# Shaping a minibinder around a glutaredoxin's loop tyrosine

A tyrosine stands in a loop just ahead of the paired cysteines of the target, a glutaredoxin from Candidatus Defluviicoccus seviourii. The starting design, a helical minibinder of 87 residues, lies across this loop and the surface around it.

Target sequence: MATVEIYASPYCGYCHRAKRLLQDRNIPFEEIDVVMDPKRRQEMVQRAGGAQTVPQIFINGRHIGGSDQLAELDRAGQLQALLDAPENAAGADPA

Starting binder: SDEFFDEILDELKSNYGMSESQKKFFKRAGRILKKNGLEKEFKELLKALLSYAKSSKESEGDEEKYAKREIEISKDISKLKEFLENN

Predicted starting complex, target first:
Amino acid sequence: MATVEIYASPYCGYCHRAKRLLQDRNIPFEEIDVVMDPKRRQEMVQRAGGAQTVPQIFINGRHIGGSDQLAELDRAGQLQALLDAPENAAGADPA
Amino acid sequence: SDEFFDEILDELKSNYGMSESQKKFFKRAGRILKKNGLEKEFKELLKALLSYAKSSKESEGDEEKYAKREIEISKDISKLKEFLENN
């Protein structure tokens, strides 16, 4: 079972686009609210290699990036391969 | 008036993903900020939040263009949370 995590702001249109893409493909995900929980924003920054913006998406522990990066993977037909990859696959990028 | 703030919060909840618990937080914040003479600052925060929500939902393009606005709003909300914990 793939683990998909989105650090998000409820007020962010790009966050809604990322969530809608996953929902449209019936991919379950955990949404992590960084506005009401500042400790989770600090967590996001650490996991995303210093990136402070939302959304930040992780699939099986791998940092995907934001909404545009998720959409690019989907358009390229590569999203399912990431969902099928082992957890903590190489490519988690702290920078 | 309080009705202006309720209208903004209702729009954020209905159209832009604000949760009921977040709405309750901002309602409590409004009462406390009004008591402390900071109603104008609260009004400007809610306006900025709604403006950001509208702009980011309607725009196409690079997420980085909106990054500074989101970060500033999140910082202001964090400061508000700290203020409310001390008052």

None of these binders has been made or assayed, so every structure and outcome is computed. Each mutant is built on, and compared with, the incumbent, the best design so far. All mutations are in the binder.

## E63→L

E63, in helix 4, touches target Y14 and S67 and hydrogen-bonds to the S67 backbone, but lies near the like-charged target D68. Does E63→L improve complementarity at the interface?

Result: No, predicted binding is about unchanged. Leucine meets target Y14 and T53. Relief from charge repulsion may offset the lost hydrogen bond. The starting design remains the incumbent.

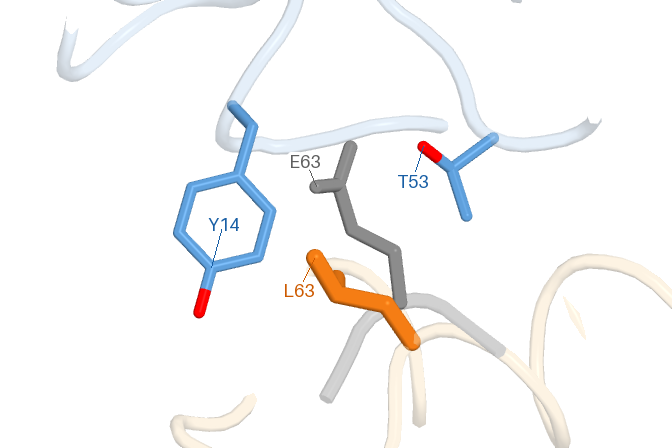
E63→L beside target Y14 and T53, with the old binder laid onto the new pose; the old side chain is gray, the new one orange and target residues blue. Here and below, any dashes link polar atoms that lie close in one sampled model; the text goes by what most predictions agree on, which may be fewer bonds.

## F26→M/L49→F

F26, in helix 2, grazes the target's loop tyrosine, Y11, while L49, in helix 3, rests against it. What happens to binding in the F26→M/L49→F mutant?

Result: It likely goes down, and no reliable bound arrangement emerges. Phenylalanine may crowd the tyrosine, though either mutation could be responsible. Neither is kept.

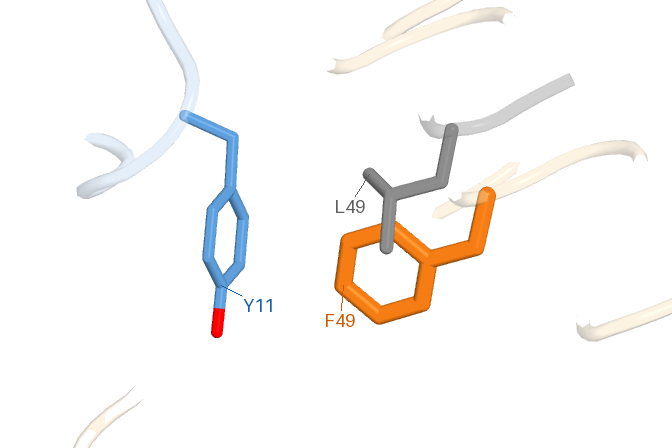
L49→F beside target Y11.

## Q22→H

Q22, in helix 2, hydrogen-bonds to target Y11 and D33 and touches target M36. Is Q22→H expected to increase affinity?

Result: Yes, an increase is expected. Histidine preserves those interactions and adds packing against target P10, Y11 and V35. Its ring may cover this patch better while still supplying polar atoms. This mutant becomes the incumbent.

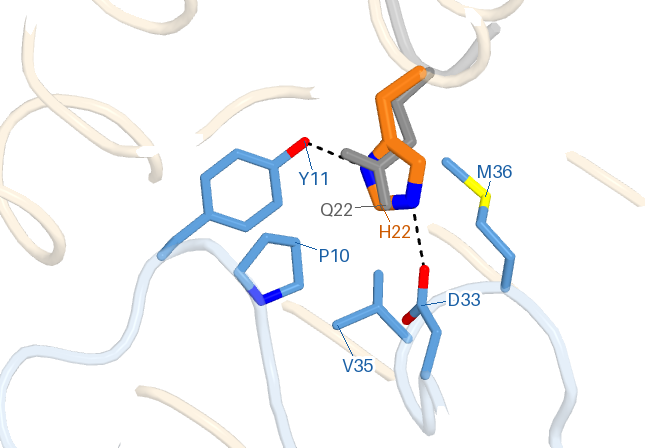
Q22→H among target P10, Y11, D33, V35 and M36.

## I77→F

I77, in helix 4, sits against target V35 and M36. Is I77→F something I'd regret ordering, binding-wise?

Result: Probably; predicted binding gets far worse, and the binder cannot be placed with confidence. A rigid aromatic ring may fit this hydrophobic patch less well than the smaller, branched isoleucine, which stays.

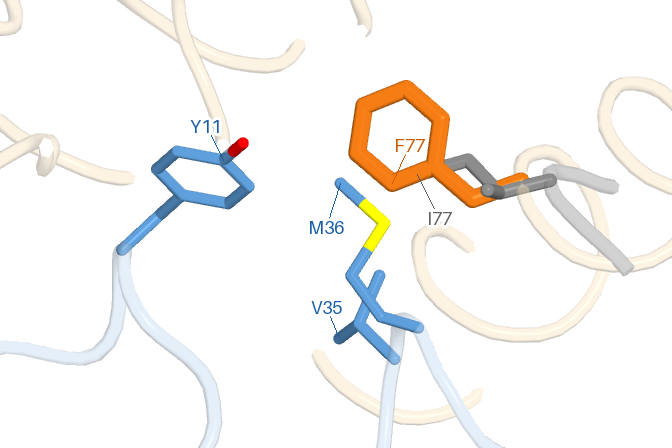
I77→F near target Y11, V35 and M36.

## I8→K/Y66→P

I8, in helix 1, has no lasting target contact, and Y66, in helix 4, leans on target Y14. Is binding worse or better with I8→K/Y66→P?

Result: Far worse, by prediction, with no dependable pose. Proline removes an aromatic contact and tends to break helices, while lysine might disturb the binder's own packing. Their effects cannot be separated, and both are dropped.

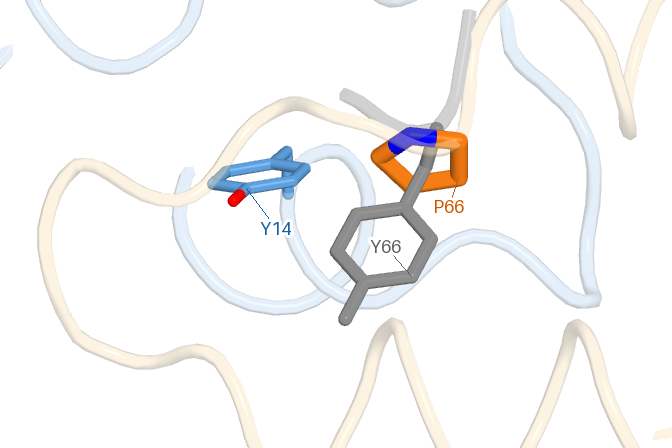
Y66→P beside target Y14, with the mutant laid onto the earlier design's pose.

## L49→W/E70→R

L49 contacts target Y11. E70, in helix 4, forms a salt bridge with target R41 and touches target S9 and V54. Does L49→W/E70→R make the interface more complementary?

Result: No, modelled binding worsens greatly, and the complex is uncertain. Arginine puts a positive charge where a negative one paired with target R41, and tryptophan adds considerable bulk. Either could spoil the fit, and the incumbent stands.

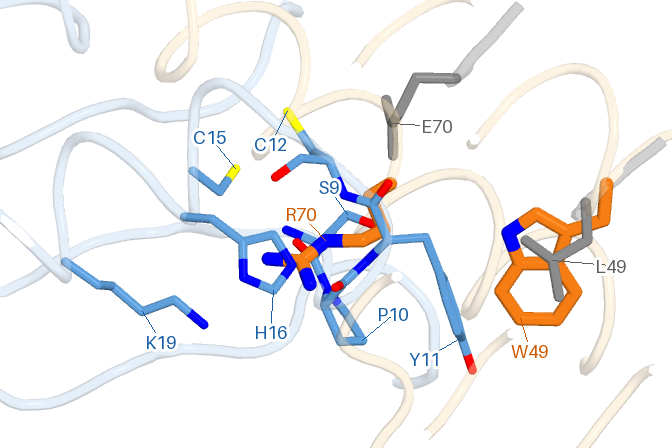
L49→W/E70→R laid onto the earlier design's pose, with target S9, P10, Y11, C12, C15, H16 and K19.

## H22→D/S56→A

H22 hydrogen-bonds to target Y11 and D33 and packs into the surrounding patch. S56, in helix 3, bonds to the backbone of target Y11 and G13. What happens to binding with H22→D/S56→A?

Result: It likely stays put. Aspartate retains contact with target M36 but brings a like charge near target D33, and alanine bonds to target G13 through its backbone. Gains elsewhere, such as binder A53 meeting target Y11, may compensate, but the contacts do not clearly explain the tie. H22 and S56 stay, though neither appears indispensable.

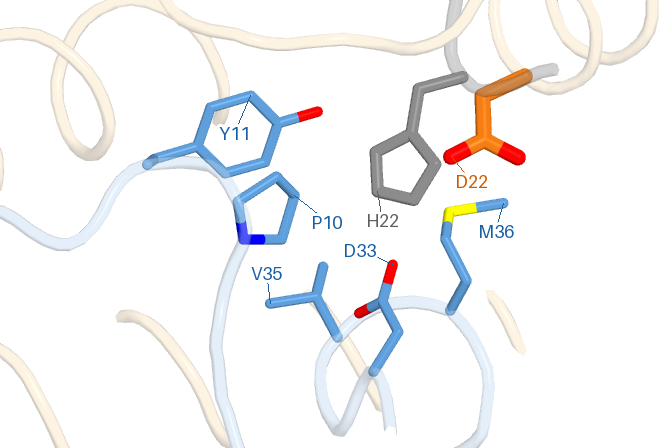
H22→D among target P10, Y11, D33, V35 and M36.

## E70→A

E70 pairs with target R41 and lies against target S9 and V54. Is E70→A expected to raise affinity?

Result: No; a large decrease is expected, and no trustworthy pose remains. Alanine has neither the charge for the salt bridge nor the length for the packing, so this single mutation suggests that the glutamate is an anchor. E70 is retained.

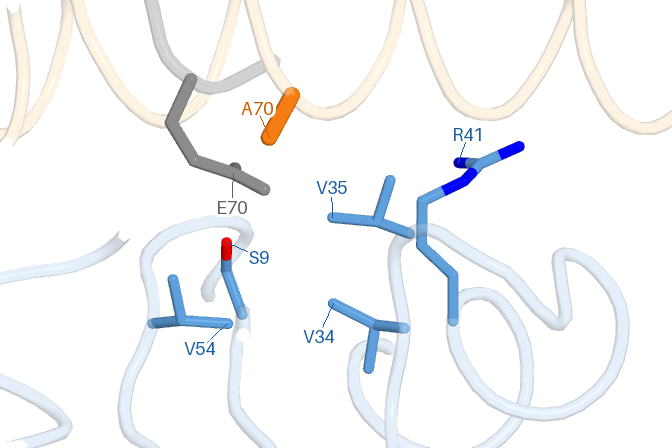
E70→A with target S9, V34, V35, R41 and V54.

## A53→Y/S59→E

A53, in helix 3, only brushes target Y11. The loop residue S59 hydrogen-bonds through its backbone to target R17. Would I regret ordering A53→Y/S59→E?

Result: Probably; computed binding is far weaker, with no convincing placement on the target. Tyrosine may be too large for the space beside the target loop, although the glutamate could also contribute. Both are discarded.

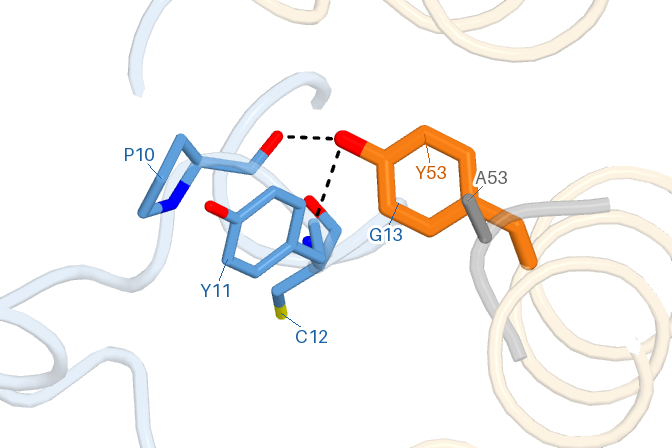
A53→Y beside target P10, Y11, C12 and G13.

## K57→F/S74→T

K57, in helix 3, makes glancing contact with target G13 and R17. S74, in helix 4, hydrogen-bonds to target R41. Is binding worse or better with K57→F/S74→T?

Result: Better, by prediction. F57 lies across target Y11, C12, G13 and H16, and its backbone bonds to target R17. T74 gives up the bond to target R41. The ring's coverage of the target surface is the likelier source of the gain, though the mutations arrive together. Both enter the incumbent.

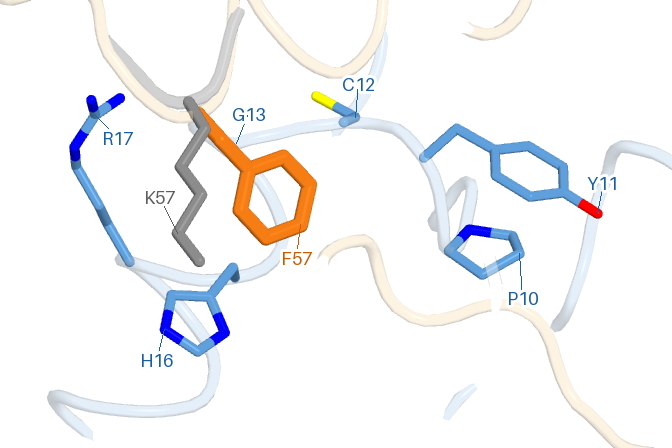
K57→F with target P10, Y11, C12, G13, H16 and R17.

## S19→T/S56→T

S19, in a loop, has no steady partner on the target. S56 hydrogen-bonds to the backbone of target Y11 and G13, and through its own backbone to target R17. Does S19→T/S56→T improve complementarity?

Result: Yes, predicted binding improves greatly. T56 keeps the hydrogen bonds and adds packing against target C12 and Y14, while T19 just skims target P10. Threonine offers serine's hydroxyl plus a methyl group, which plausibly fills a gap at position 56, but neither mutation is tried alone. Both are carried forward.

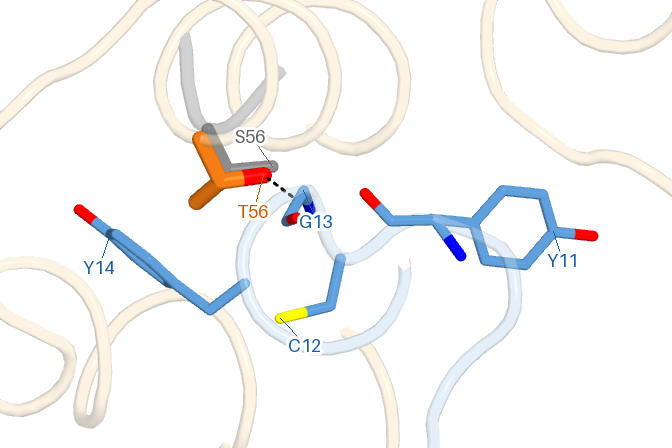
S56→T beside target Y11, C12, G13 and Y14.

## M18→I/I77→F

The loop residue M18 rests on target Y11, and I77 on target V35 and M36. What happens to binding in the M18→I/I77→F mutant?

Result: It likely falls sharply. I18 touches target P10 and Y11, but F77 loses target M36, and binder H22 loses its hold on target Y11 and V35. The altered shapes may disturb packing around the tyrosine. The incumbent is unchanged.

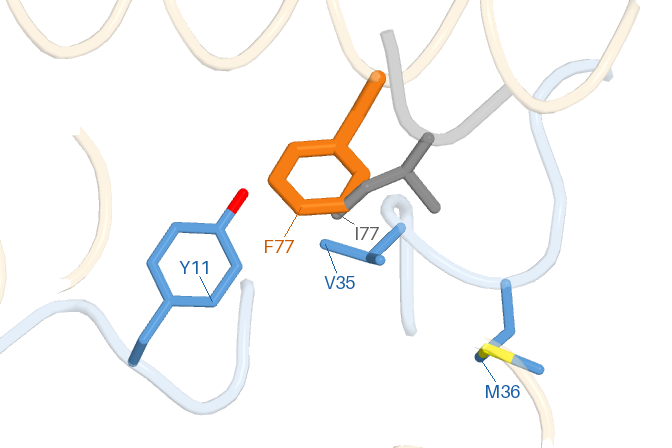
I77→F, from M18→I/I77→F, near target Y11, V35 and M36.

## F26→L/I77→F

F26 lightly touches target Y11 and M36, while I77 packs against target V35 and M36. Is F26→L/I77→F expected to increase affinity?

Result: No; a decrease is expected. F77 reaches target Y11 as well as V35 and M36, but binder F57, E63 and T74 lose packing against target Y11, P55 and V35, respectively. The ring seems to fit only at a cost elsewhere, even with a smaller residue at position 26. Neither mutation is kept.

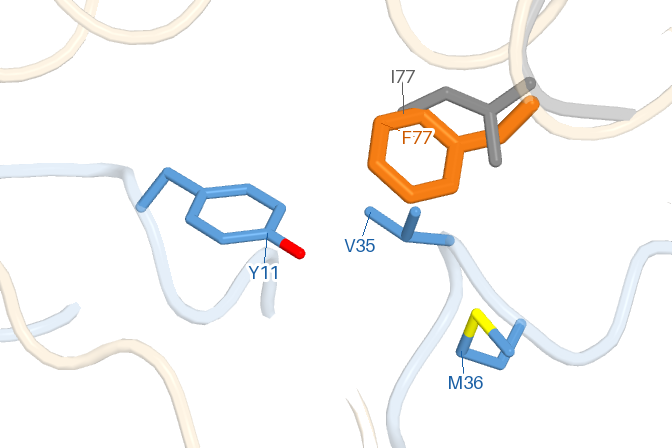
I77→F, from F26→L/I77→F, near target Y11, V35 and M36.

## K24→R

K24, in helix 2, makes no consistent contact with the target. Is K24→R an order I'd regret, as far as binding goes?

Result: Not really; predicted binding is about the same. Arginine also stays clear of the target and preserves the charge, which probably explains the tolerance. K24 remains.

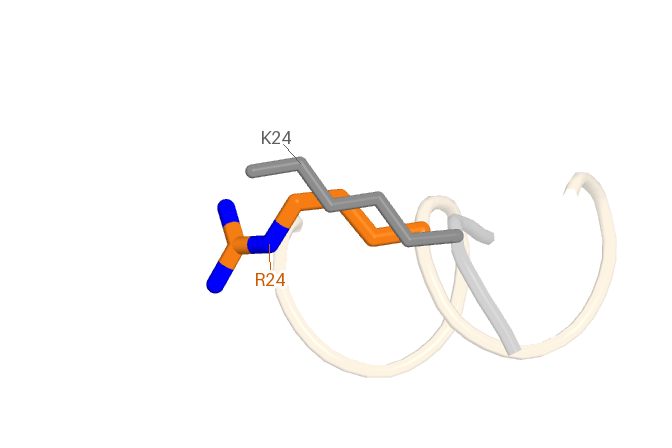
K24→R, with no target residue close enough to be drawn.

## Y16→R

In the incumbent, the binder's loop residue Y16 only grazes target P10 and Y11. Is binding worse or better with Y16→R?

Result: Worse, as modelled. Arginine finds no steady partner, and nearby binder M18 trades target Y11 for target P10, E31 and D33. Binder F57 also leaves target Y11. Y16 may therefore help indirectly by holding other side chains in place, and it stays.

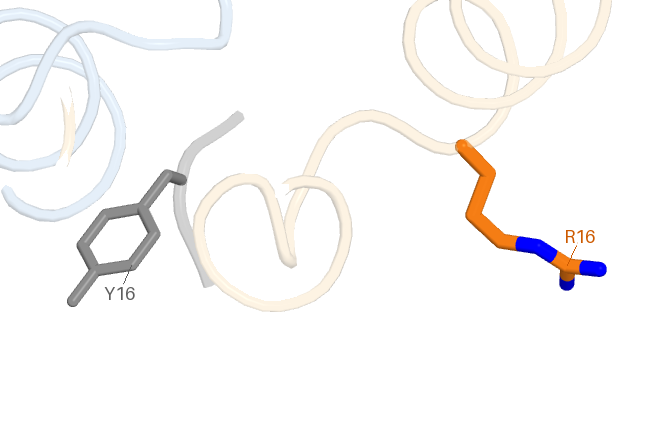
Y16→R, with the old binder laid onto the new pose and no target residue near enough to be drawn.

## F57→G

F57 covers target Y11, C12, G13 and H16. Does F57→G improve the fit to the target?

Result: No, predicted binding worsens greatly. Glycine keeps only the backbone bond to target R17, and binder M18 and H22 lose contact with target Y11. This supports a substantial role for the ring, although glycine may also loosen helix 3. F57 is retained.

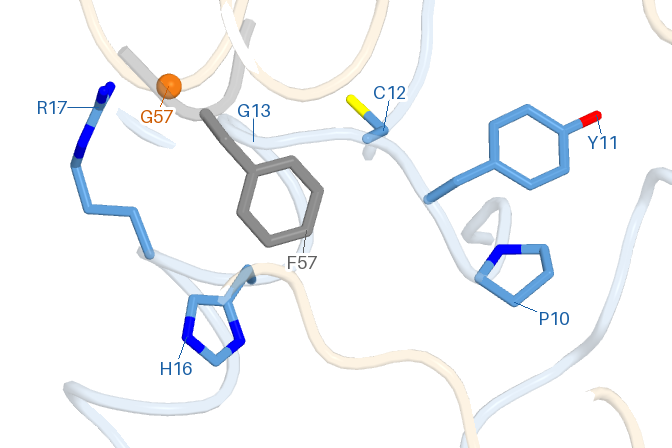
F57→G with target P10, Y11, C12, G13, H16 and R17.

## M18→I/E70→D

M18 contacts target Y11, while E70 bridges to target R41 and touches target V54. What happens to binding with M18→I/E70→D?

Result: It likely drops steeply. The shorter D70 keeps the salt bridge but loses target V54. I18 meets target P10 and Y11, and binder H22 lets go of target Y11 and V35, as in the other mutant carrying M18→I. Reduced reach at position 70, branching at position 18 or both may be responsible. Neither is adopted.

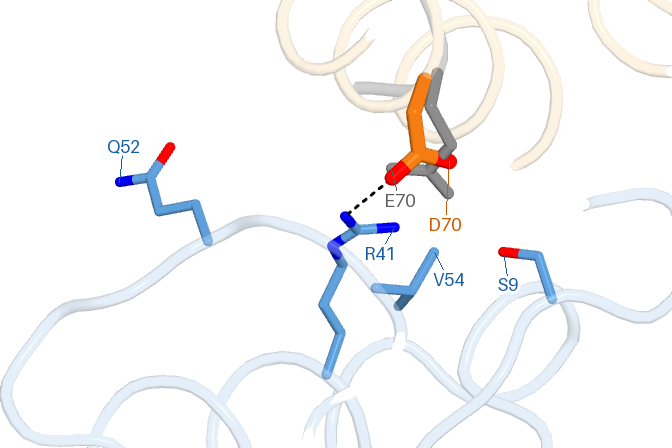
E70→D with target S9, R41, Q52 and V54.

## The final design: S19→T/Q22→H/S56→T/K57→F/S74→T

The best design overall is the incumbent established by S19→T/S56→T. It is predicted to bind far better than the start, and its interface is modelled with confidence.

Final binder: SDEFFDEILDELKSNYGMTESHKKFFKRAGRILKKNGLEKEFKELLKALLSYAKSTFESEGDEEKYAKREIEITKDISKLKEFLENN

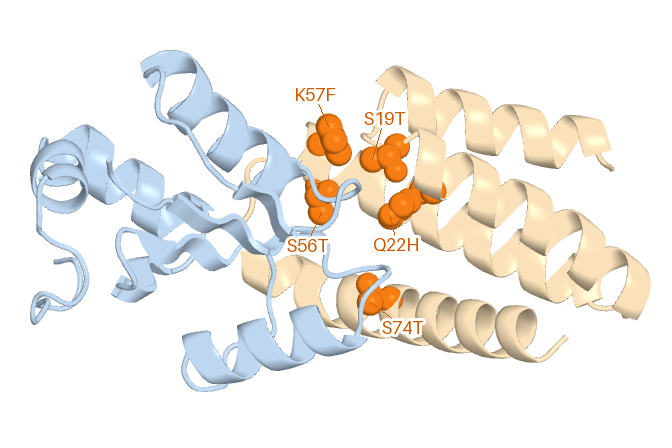
The whole final complex, with the target pale blue, the binder pale orange and side chains that differ from the start as orange spheres.

## What does this target want from a binder?

The predictions favor close packing around target Y11, supplied by binder L12, M18, H22, L49, Y52, A53 and F57. Along the adjoining stretch of the target, they favor an aromatic ring at binder position 57 and probably threonine at 56, which combines hydrogen bonding with packing. Histidine is preferred to glutamine at 22, although aspartate is tolerated there alongside S56→A.

On helix 4, they favor glutamate at 70, with the charge to pair with target R41 and the length to reach target V54, and isoleucine at 77 against target V35 and M36. Position 63 accepts glutamate or leucine, and the separate value of T19 and T74 is unresolved.

The predictions argue against stripping the side chain from binder position 57 or 70, placing phenylalanine at 77, or replacing Y16 with arginine. With less certainty, because these changes appear only in pairs, they also disfavor aromatic bulk at 49 or 53, isoleucine at 18, proline at 66, and arginine or aspartate at 70.